# Designing a minibinder against Brugia importin subunit alpha-7

The starting design is a 71-residue minibinder that rests its first helix and first strand against a mostly helical surface of importin subunit alpha-7 from Brugia. All structures and binding effects described here are predictions, not measurements.

Target sequence: MELFGPMMPINQKREIMWILSNIAAGSQRQIDLLFETNDIVEILTDTFFYDDYRIRKEIGWTVINALTGASGNRSRWLCASNVLSIVPHVLNMYAEHDLIERTLDACELLIEKQFNYFFILENYQIMEALRQIAQNQNNCYDIHVKVGYIGYH

Starting design: SNDLLILVGVFQLAGKRDDIPDAGSFEVLEIEPIPGTDDRYRVTIELADGSEVTLTARVEDGEVTILEVTN

Computed backbone of the complex, before any changes:
Amino acid sequence: MELFGPMMPINQKREIMWILSNIAAGSQRQIDLLFETNDIVEILTDTFFYDDYRIRKEIGWTVINALTGASGNRSRWLCASNVLSIVPHVLNMYAEHDLIERTLDACELLIEKQFNYFFILENYQIMEALRQIAQNQNNCYDIHVKVGYIGYH
Amino acid sequence: SNDLLILVGVFQLAGKRDDIPDAGSFEVLEIEPIPGTDDRYRVTIELADGSEVTLTARVEDGEVTILEVTN
């Protein structure tokens, strides 16, 4: 996986990850093409868990954009893949209020409209991250409201 | 696999070309290896106006170049 290996300069990694986040924000066809590329899930997960915070944040956006915009079949595939393991860690990026809000929107979408509630509600790490968000008094009002909605399900 | 390299490379390079009209916003529709080559790919993109453009891309030592544009 030399494309995103330790020898790649950080500015090049940031540009590539920014491109991936924009592709994931595109049409369902773009999301499908991205996740049909070989090893994409392994590349995203390996990079997320071992790279610089700024790179990890862009991967967080890529995953959340994909989960939000994907077709029903693709969203189920994503939820069943290792890429879902990124979600609880994105929820733990406490300073990233916009990213957290979009991640909560994705969780709500997956539960209510894509019928992927099993992958969310039975995921201990996601539900623990949601509990920690609910306990953090520094979060803005909108984040607490969203966590409350997810918690009722 | 060269598919991710090609996908990223097209987004990095296509907007810089004079022979791709309105390349500020496009989607990649397909990436196909060109038979008889080890390093060349046919890439189909869709522009904002719905028209399709075909690119020939090459990967050499992890680097992508666009060799040809066919409208």
């Amino acid at each position: 996986m030399e494309l995103f290996g330790p020898m790649m300069p950080i500015n090049q990694k940031r540009e590539i990850m920014w491109i991936l986040s924009n592709i994931a924000a595109g049409s369902q066809r773009q999301i499908d093409l991205l996740f049909e590329t070989n090893d994409i899930v392994e590349i995203l997960t390996d990079t997320f868990f071992y790279d610089d915070y700024r790179i990890r944040k862009e991967i967080g956006w890529t995953v959340i954009n994909a989960l939000t915009g994907a077709s029903g079949n693709r969203s189920r595939w994503l939820c069943a893949s290792n890429v879902l393991s990124i979600v609880p860690h994105v929820l733990n990026m406490y300073a990233e209020h916009d990213l957290i809000e979009r991640t909560l929107d994705a969780c709500e979408l997956l539960i209510e409209k894509q019928f992927n509630y099993f992958f969310i509600l039975e995921n201990y790490q996601i539900m623990e991250a949601l509990r920690q968000i609910a306990q953090n008094q520094n979060n803005c009002y909108d984040i607490h409201v969203k966590v409350g909605y997810i918690g009722y399900h | 696999s060269n598919d991710l390299l090609i996908l990223v490379g097209v987004f990095q390079l296509a907007g810089k070309r004079d022979d791709i009209p309105d390349a500020g916003s496009f989607e990649v529709l397909e990436i196909e290896p060109i038979p008889g080559t080890d390093d060349r790919y046919r890439v189909t993109i869709e522009l904002a106006d719905g028209s399709e453009v075909t690119l020939t891309a090459r990967v050499e030592d992890g680097e992508v170049t666009i060799l040809e544009v066919t409208n």

Along the binder's helix, Asp3 touches target Thr37, Leu4 meets target Leu3, Thr37 and Ile40, and Leu5 also reaches target Leu3. Binder Leu7, Val8, Phe11 and Gln12 cover a hydrophobic patch formed by target Ile16, Ile19, Ile23 and Leu34. On the binder's strand, Glu27 hydrogen-bonds to target Ser27, Val28 makes a backbone hydrogen bond to target Gln30, and Leu29 lies against target Arg29. Each trial changes binder residues in the best design so far and is compared with that design.

Trial 1. Problem: Make a call on S1P+D3W+L4F+E27D: keep, cut, or indifferent? Solution: Cut; predicted binding worsens greatly. In the helix, Trp3 reaches target Leu33, while Phe4 gains target Leu20 and Leu34 but leaves Ile40. On the strand, Asp27 lacks the former hydrogen bonds to target Ser27, and its neighbours lose their packing against target Leu33 and Arg29. The added aromatic bulk may come at the strand's expense, though no single change can be blamed.

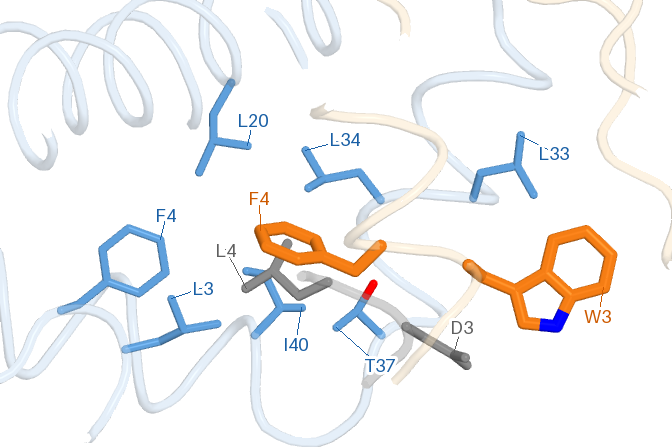
L4F and D3W near target Leu20, Leu33, Leu34 and Thr37, with old side chains gray, new ones orange and target residues blue. These views use one predicted model apiece and draw its polar contacts as dashes; the discussion ignores those that don't recur across predictions.

Trial 2. Problem: Would I regret ordering S1L+L4V+L7F+F11P? Solution: Probably; predicted binding gets far worse. The binder has no reliable placement, so new contacts cannot be read. Its Leu4, Leu7 and Phe11 all lay against hydrophobic target residues. Proline at 11 is a plausible culprit, since it removes the ring covering target Ile19 and Ile23 and lacks the backbone NH that a helix needs.

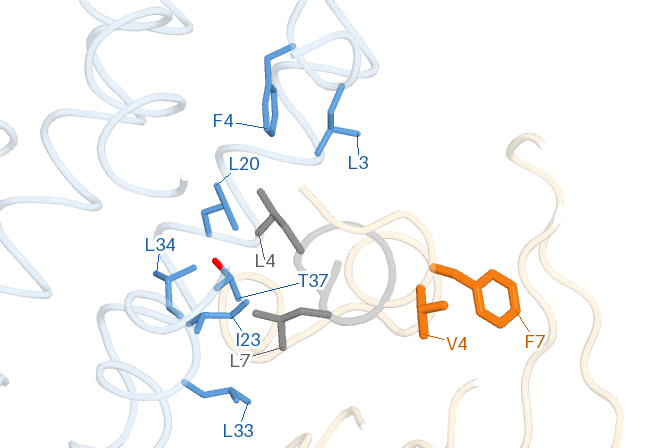
L4V and L7F laid onto the earlier design's pose, near target Leu3, Ile23, Leu34 and Thr37.

Trial 3. Problem: What happens to binding if we go with D3T+F11M? Solution: It is predicted to weaken. Thr3 only grazes target Thr37, where aspartate had packed, and Met11 still reaches target Ile19 and Ile23. Flexible methionine may cover these isoleucines less well than a rigid ring, but the effects of the two helix changes cannot be separated.

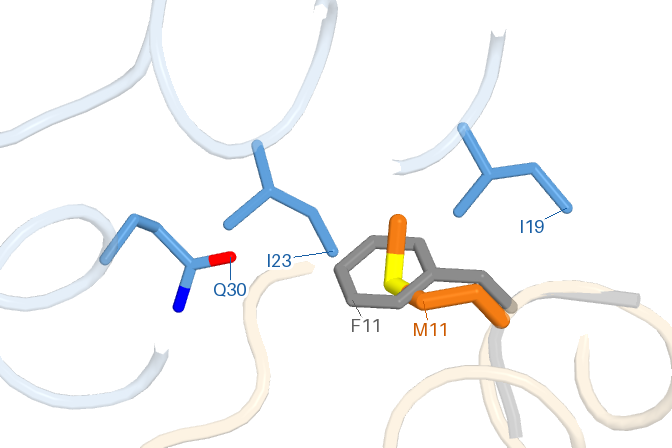
F11M beside target Ile19, Ile23 and Gln30.

Trial 4. Problem: Keep, cut, or indifferent on L4I+V8I+E27K+V28R? Solution: Cut; computed binding falls sharply. The new isoleucines extend the helix's contacts to target Ile43, Ile19 and Leu20. However, the binder shifts, Leu7 leaves target Ile23, and Phe11 leaves target Ile19. Lys27 trades target Ser27 for a backbone hydrogen bond to Arg29, and Arg28 loses the bond to target Gln30. Added positive charge near target Arg29 may displace the strand.

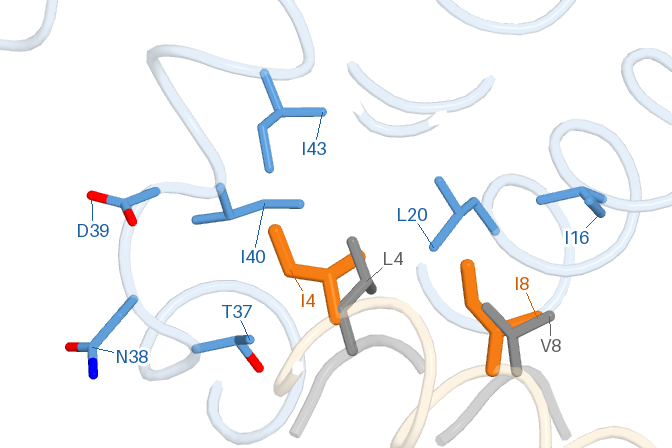
L4I and V8I among target Ile16, Leu20, Thr37, Ile40 and Ile43.

Trial 5. Problem: Is L5K+L7K+V8S+E27D something I'd regret ordering? Solution: Probably; modelled binding is much weaker, and no dependable pose emerges. The helix residues that touched target Leu3, Ile16, Ile23 and Leu34 become charged or polar. Burying such groups against hydrocarbon is costly, which is a likely explanation.

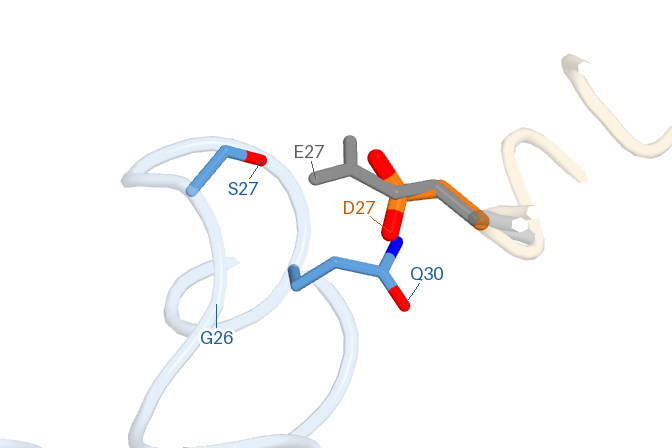
E27D laid onto the earlier design's pose, beside target Gly26, Ser27 and Gln30.

Trial 6. Problem: What happens to binding with L4I+V8N+F11H+V28L? Solution: It is expected to get far weaker, and the binder's position becomes uncertain. L4I and V28L preserve hydrophobic character, but Asn8 and His11 put polar groups where the helix faced target Ile16, Ile19 and Ile23. Those side chains offer no hydrogen-bond partners, which may account for the loss.

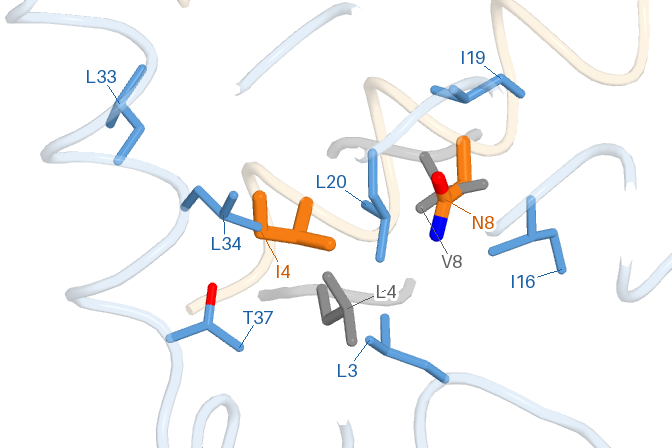
L4I and V8N near target Leu3, Ile16, Ile19 and Thr37.

Trial 7. Problem: Make a call on L4M+R40L: keep, cut, or indifferent? Solution: Keep; predicted binding improves, and both changes enter the best design so far. Met4 retains only target Ile40 from leucine's partners, and position 40, on the binder's second strand, has no stable contact before or after. Binder Ser1 gains a hydrogen bond to target Glu36, and Leu7 adds target Leu33. Against that, binder Asp3 nears the like charge of target Glu36, and contacts with target Leu3, Ile16 and the Ser27 backbone lapse. These mixed contacts do not clearly explain the gain.

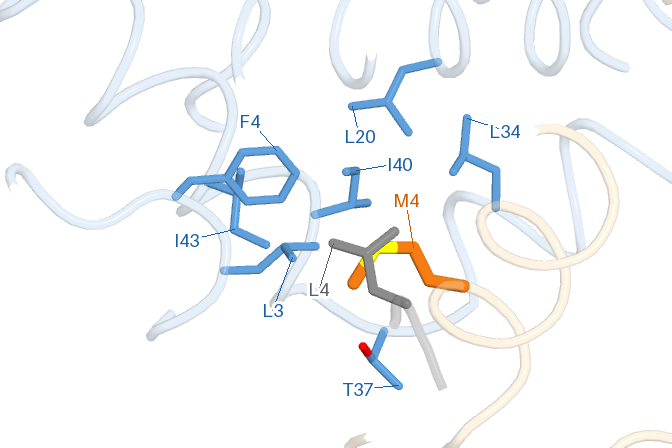
L4M among target Leu3, Leu34, Thr37 and Ile40.

Trial 8. Problem: Would I regret ordering D3H+Q12F+K16N+V28H? Solution: Probably; computed binding drops steeply, leaving no trustworthy arrangement of the complex. Asn16 removes the charge behind a binder loop's salt bridge to target Glu15. Phe12 adds bulk where glutamine met target Ile19, and His28 replaces a strand-favoring valine bonded to target Gln30. Any of these could contribute.

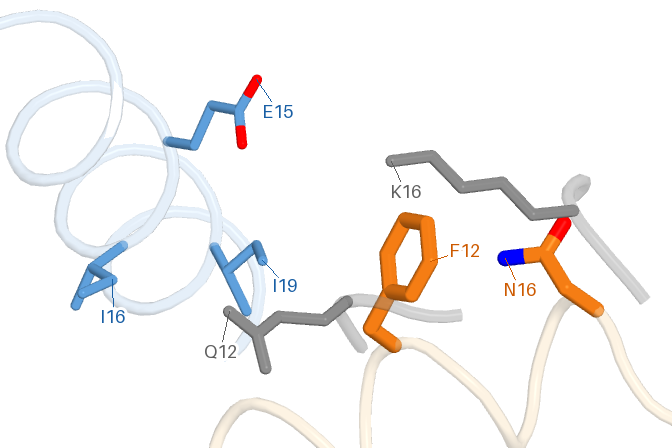
Q12F and K16N beside target Glu15, Ile16 and Ile19.

Trial 9. Problem: What happens to binding if we go with D3T+M4L+E27D+L29E? Solution: It is predicted to improve, making this the best design so far. Thr3 replaces a like-charge encounter with target Glu36 by a hydrogen bond, and the restored Leu4 stays on target Ile40. Asp27 packs against target Gly26 and Ser27, now bonding to the serine's backbone. Where Leu29 made only glancing contact, Glu29 hydrogen-bonds to target Ser27, lies against target Arg29 and makes a backbone hydrogen bond to it. Better polar matching probably explains the gain. D3T and E27D both appeared in weaker variants, so a combination's result need not apply to each member.

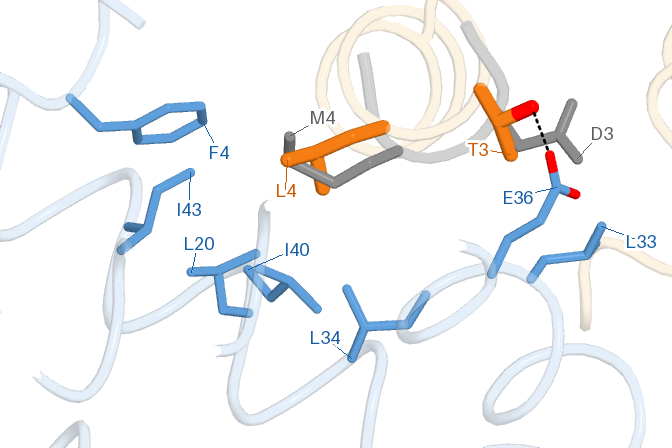
M4L and D3T near target Leu33, Glu36 and Ile40.

Trial 10. Problem: Keep, cut, or indifferent on T3E+V28R? Solution: Cut; modelled binding is far worse. Glu3 exchanges the hydrogen bond to target Glu36 for a salt bridge with target Arg29, while Arg28 loses hold of target Gln30. The binder shifts, moving Leu4 off target Ile40 and Leu7 off target Leu33 and Leu34. A new salt bridge apparently cannot repay the disturbed packing.

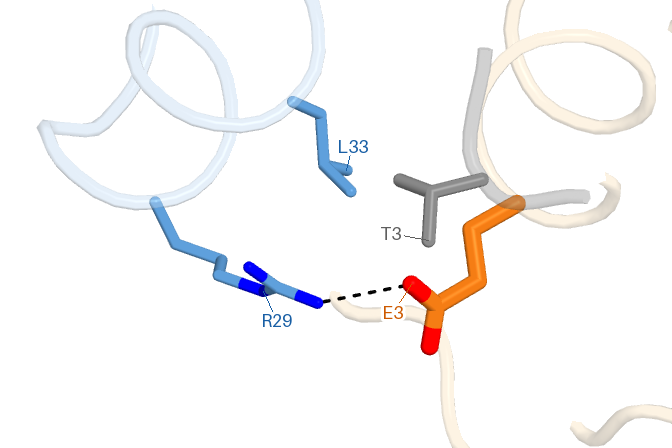
T3E beside target Arg29 and Leu33, with the old binder laid onto the new pose.

Trial 11. Problem: Is V8I+Q12R+E30D+D38T something I'd regret ordering? Solution: Not really; predicted binding is about the same, though the changes are not carried forward. Ile8 packs against target Ile19 and Leu20, which valine only brushed. Arg12 swaps contact with target Ile19 for a salt bridge to Glu15, Asp30 preserves the salt bridge to target Arg29, and binder loop position 38 still has no lasting contact. The gains and losses may be small, or may cancel.

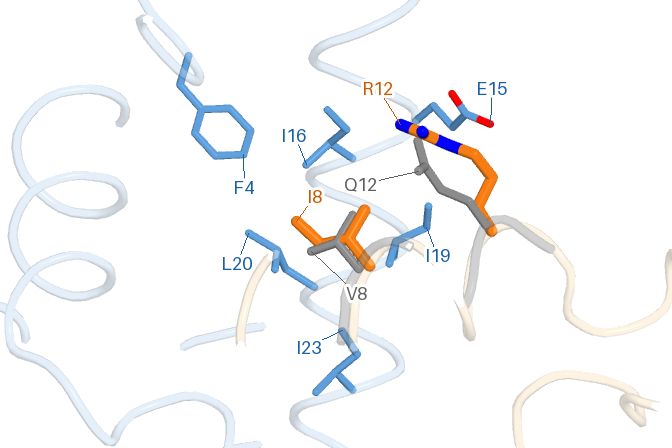
V8I and Q12R near target Glu15, Ile19 and Leu20.

Trial 12. Problem: What happens to binding with L5F+L7W? Solution: It is computed to get much weaker, with no credible pose. Binder Leu5 hardly reached target Leu3, whereas Leu7 sat among target Ile23, Leu33 and Leu34. Crowding by tryptophan in that space seems the likelier cause, although neither change is tested alone.

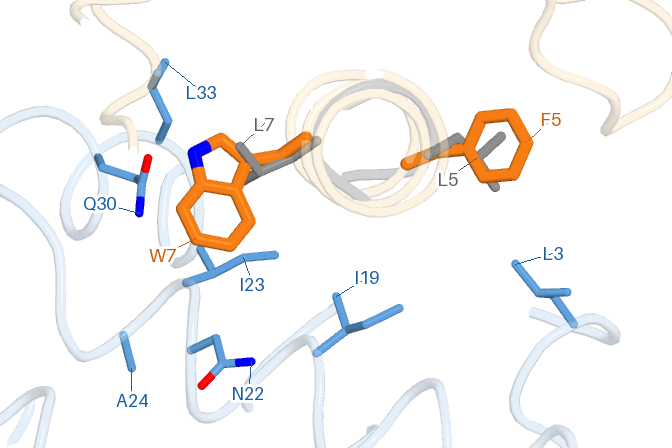
L7W and L5F laid onto the earlier design's pose, near target Leu3, Ile23, Gln30 and Leu33.

Trial 13. Problem: Make a call on V8Y+V28F+E29L+E30Y: keep, cut, or indifferent? Solution: Cut; predicted binding worsens severely, and the binder cannot be placed with confidence. Its strand gives up the acidic side chains that engaged target Ser27 and Arg29. Rings replacing the small valines at 8 and 28 may also crowd the interface.

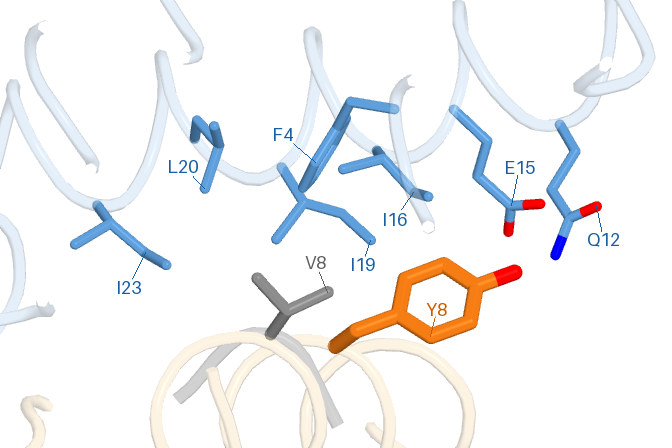
V8Y among target Ile16, Ile19, Leu20 and Ile23.

Trial 14. Problem: Would I regret ordering T3E+L7F+V28R+E30S? Solution: Probably; expected binding is far worse, and the pose is unresolved. The pair from trial 10 may be enough to explain this. In addition, Phe7 enlarges the side chain facing target Ile23, Leu33 and Leu34, and Ser30 cannot form the salt bridge to target Arg29.

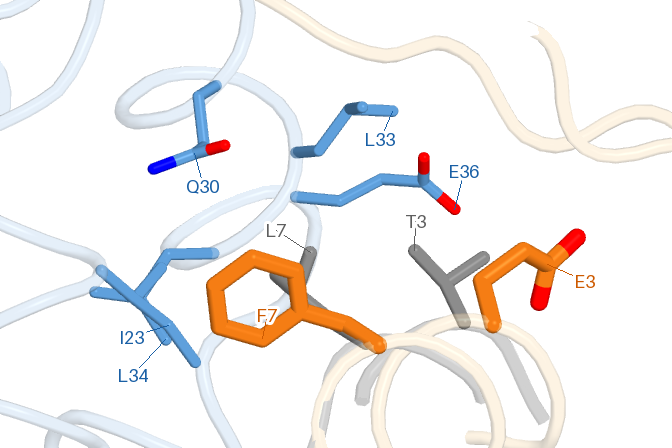
L7F and T3E laid onto the earlier design's pose, near target Ile23, Leu33, Leu34 and Glu36.

Trial 15. Problem: What happens to binding if we go with S1Y+V8G? Solution: It is predicted to fall a long way, with no settled placement. Binder Ser1 only skimmed target Thr37 and Asp39, and Val8 lightly touched the hydrophobic patch, so the old contacts explain little. Glycine may destabilize the helix and leave a gap over that patch.

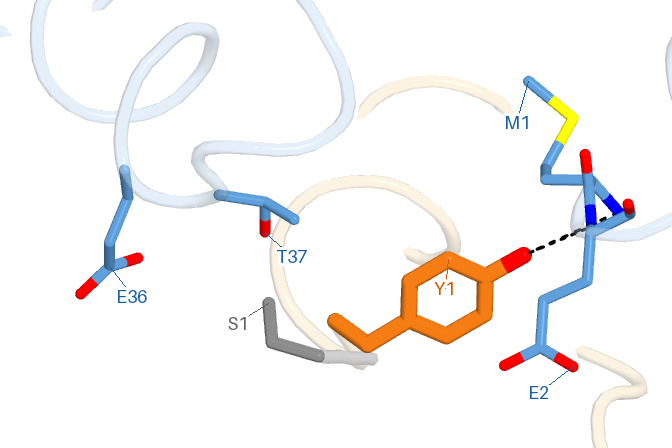
S1Y beside target Met1, Glu2, Glu36 and Thr37.

Trial 16. Problem: Keep, cut, or indifferent on L7T+V8R+D27Q+E29D? Solution: Cut; computed binding is much worse, and the complex is too uncertain to read. Thr7 offers less hydrophobic surface to target Ile23, Leu33 and Leu34, while Arg8 brings charge to the nonpolar patch. Altered side-chain lengths at 27 and 29 may also spoil the hydrogen bonds to target Ser27.

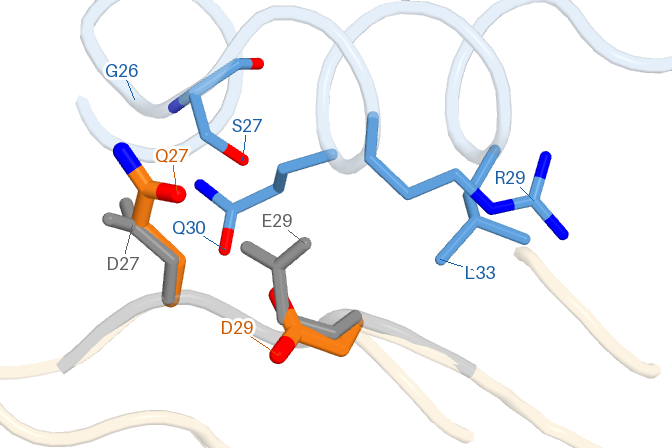
D27Q and E29D laid onto the earlier design's pose, beside target Gly26, Ser27 and Arg29.

Trial 17. Problem: Is F11V+D27Y something I'd regret ordering? Solution: Probably; modelled binding gets far worse. Val11 still touches target Ile19 and Ile23 but no longer reaches Gln30. Tyr27 lies against target Gly26, Ser27 and Gln30 without aspartate's hydrogen bond, and binder Glu29 also loses its bond to target Ser27. Thinner hydrophobic cover and lost polar contacts may both matter.

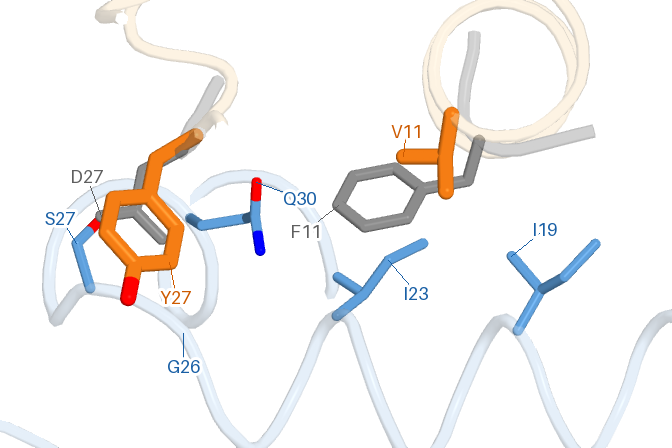
F11V and D27Y near target Ile19, Ile23, Gly26, Ser27 and Gln30.

The best design overall comes from trial 9. It differs from the start by D3T+E27D+L29E+R40L and has better predicted binding, with a confidently modelled interface.

Final design: SNTLLILVGVFQLAGKRDDIPDAGSFDVEEIEPIPGTDDLYRVTIELADGSEVTLTARVEDGEVTILEVTN

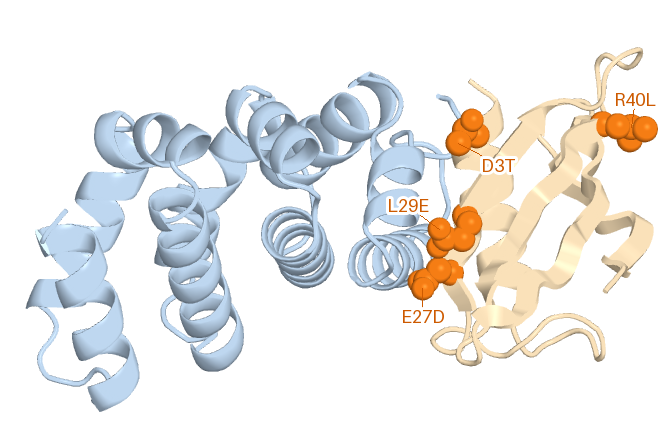
The whole final complex, with the target pale blue, the binder pale orange and side chains that differ from the start as orange spheres.

For this target, the predictions favor a hydrophobic helix face next to an acidic strand. On the helix, they favor an aliphatic residue at 4 against target Ile40, leucine at 7 among target Ile23, Leu33 and Leu34, and phenylalanine at 11 over target Ile19 and Ile23. Valine or isoleucine appears acceptable at 8, as does glutamine or arginine at 12. At 3, a small neutral hydrogen-bonding residue such as threonine suits target Glu36.

On the strand, they favor Asp27 and Glu29 bonding to target Ser27, Val28 holding its backbone to target Gln30, and an acid at 30 paired with target Arg29. They disfavor combinations that put polar or aromatic residues at 7 or 8, glycine or proline within the helix, a replacement for Phe11, or bulky or positive side chains at 27 and 28. Because every trial combines changes, these preferences for individual positions remain inferences.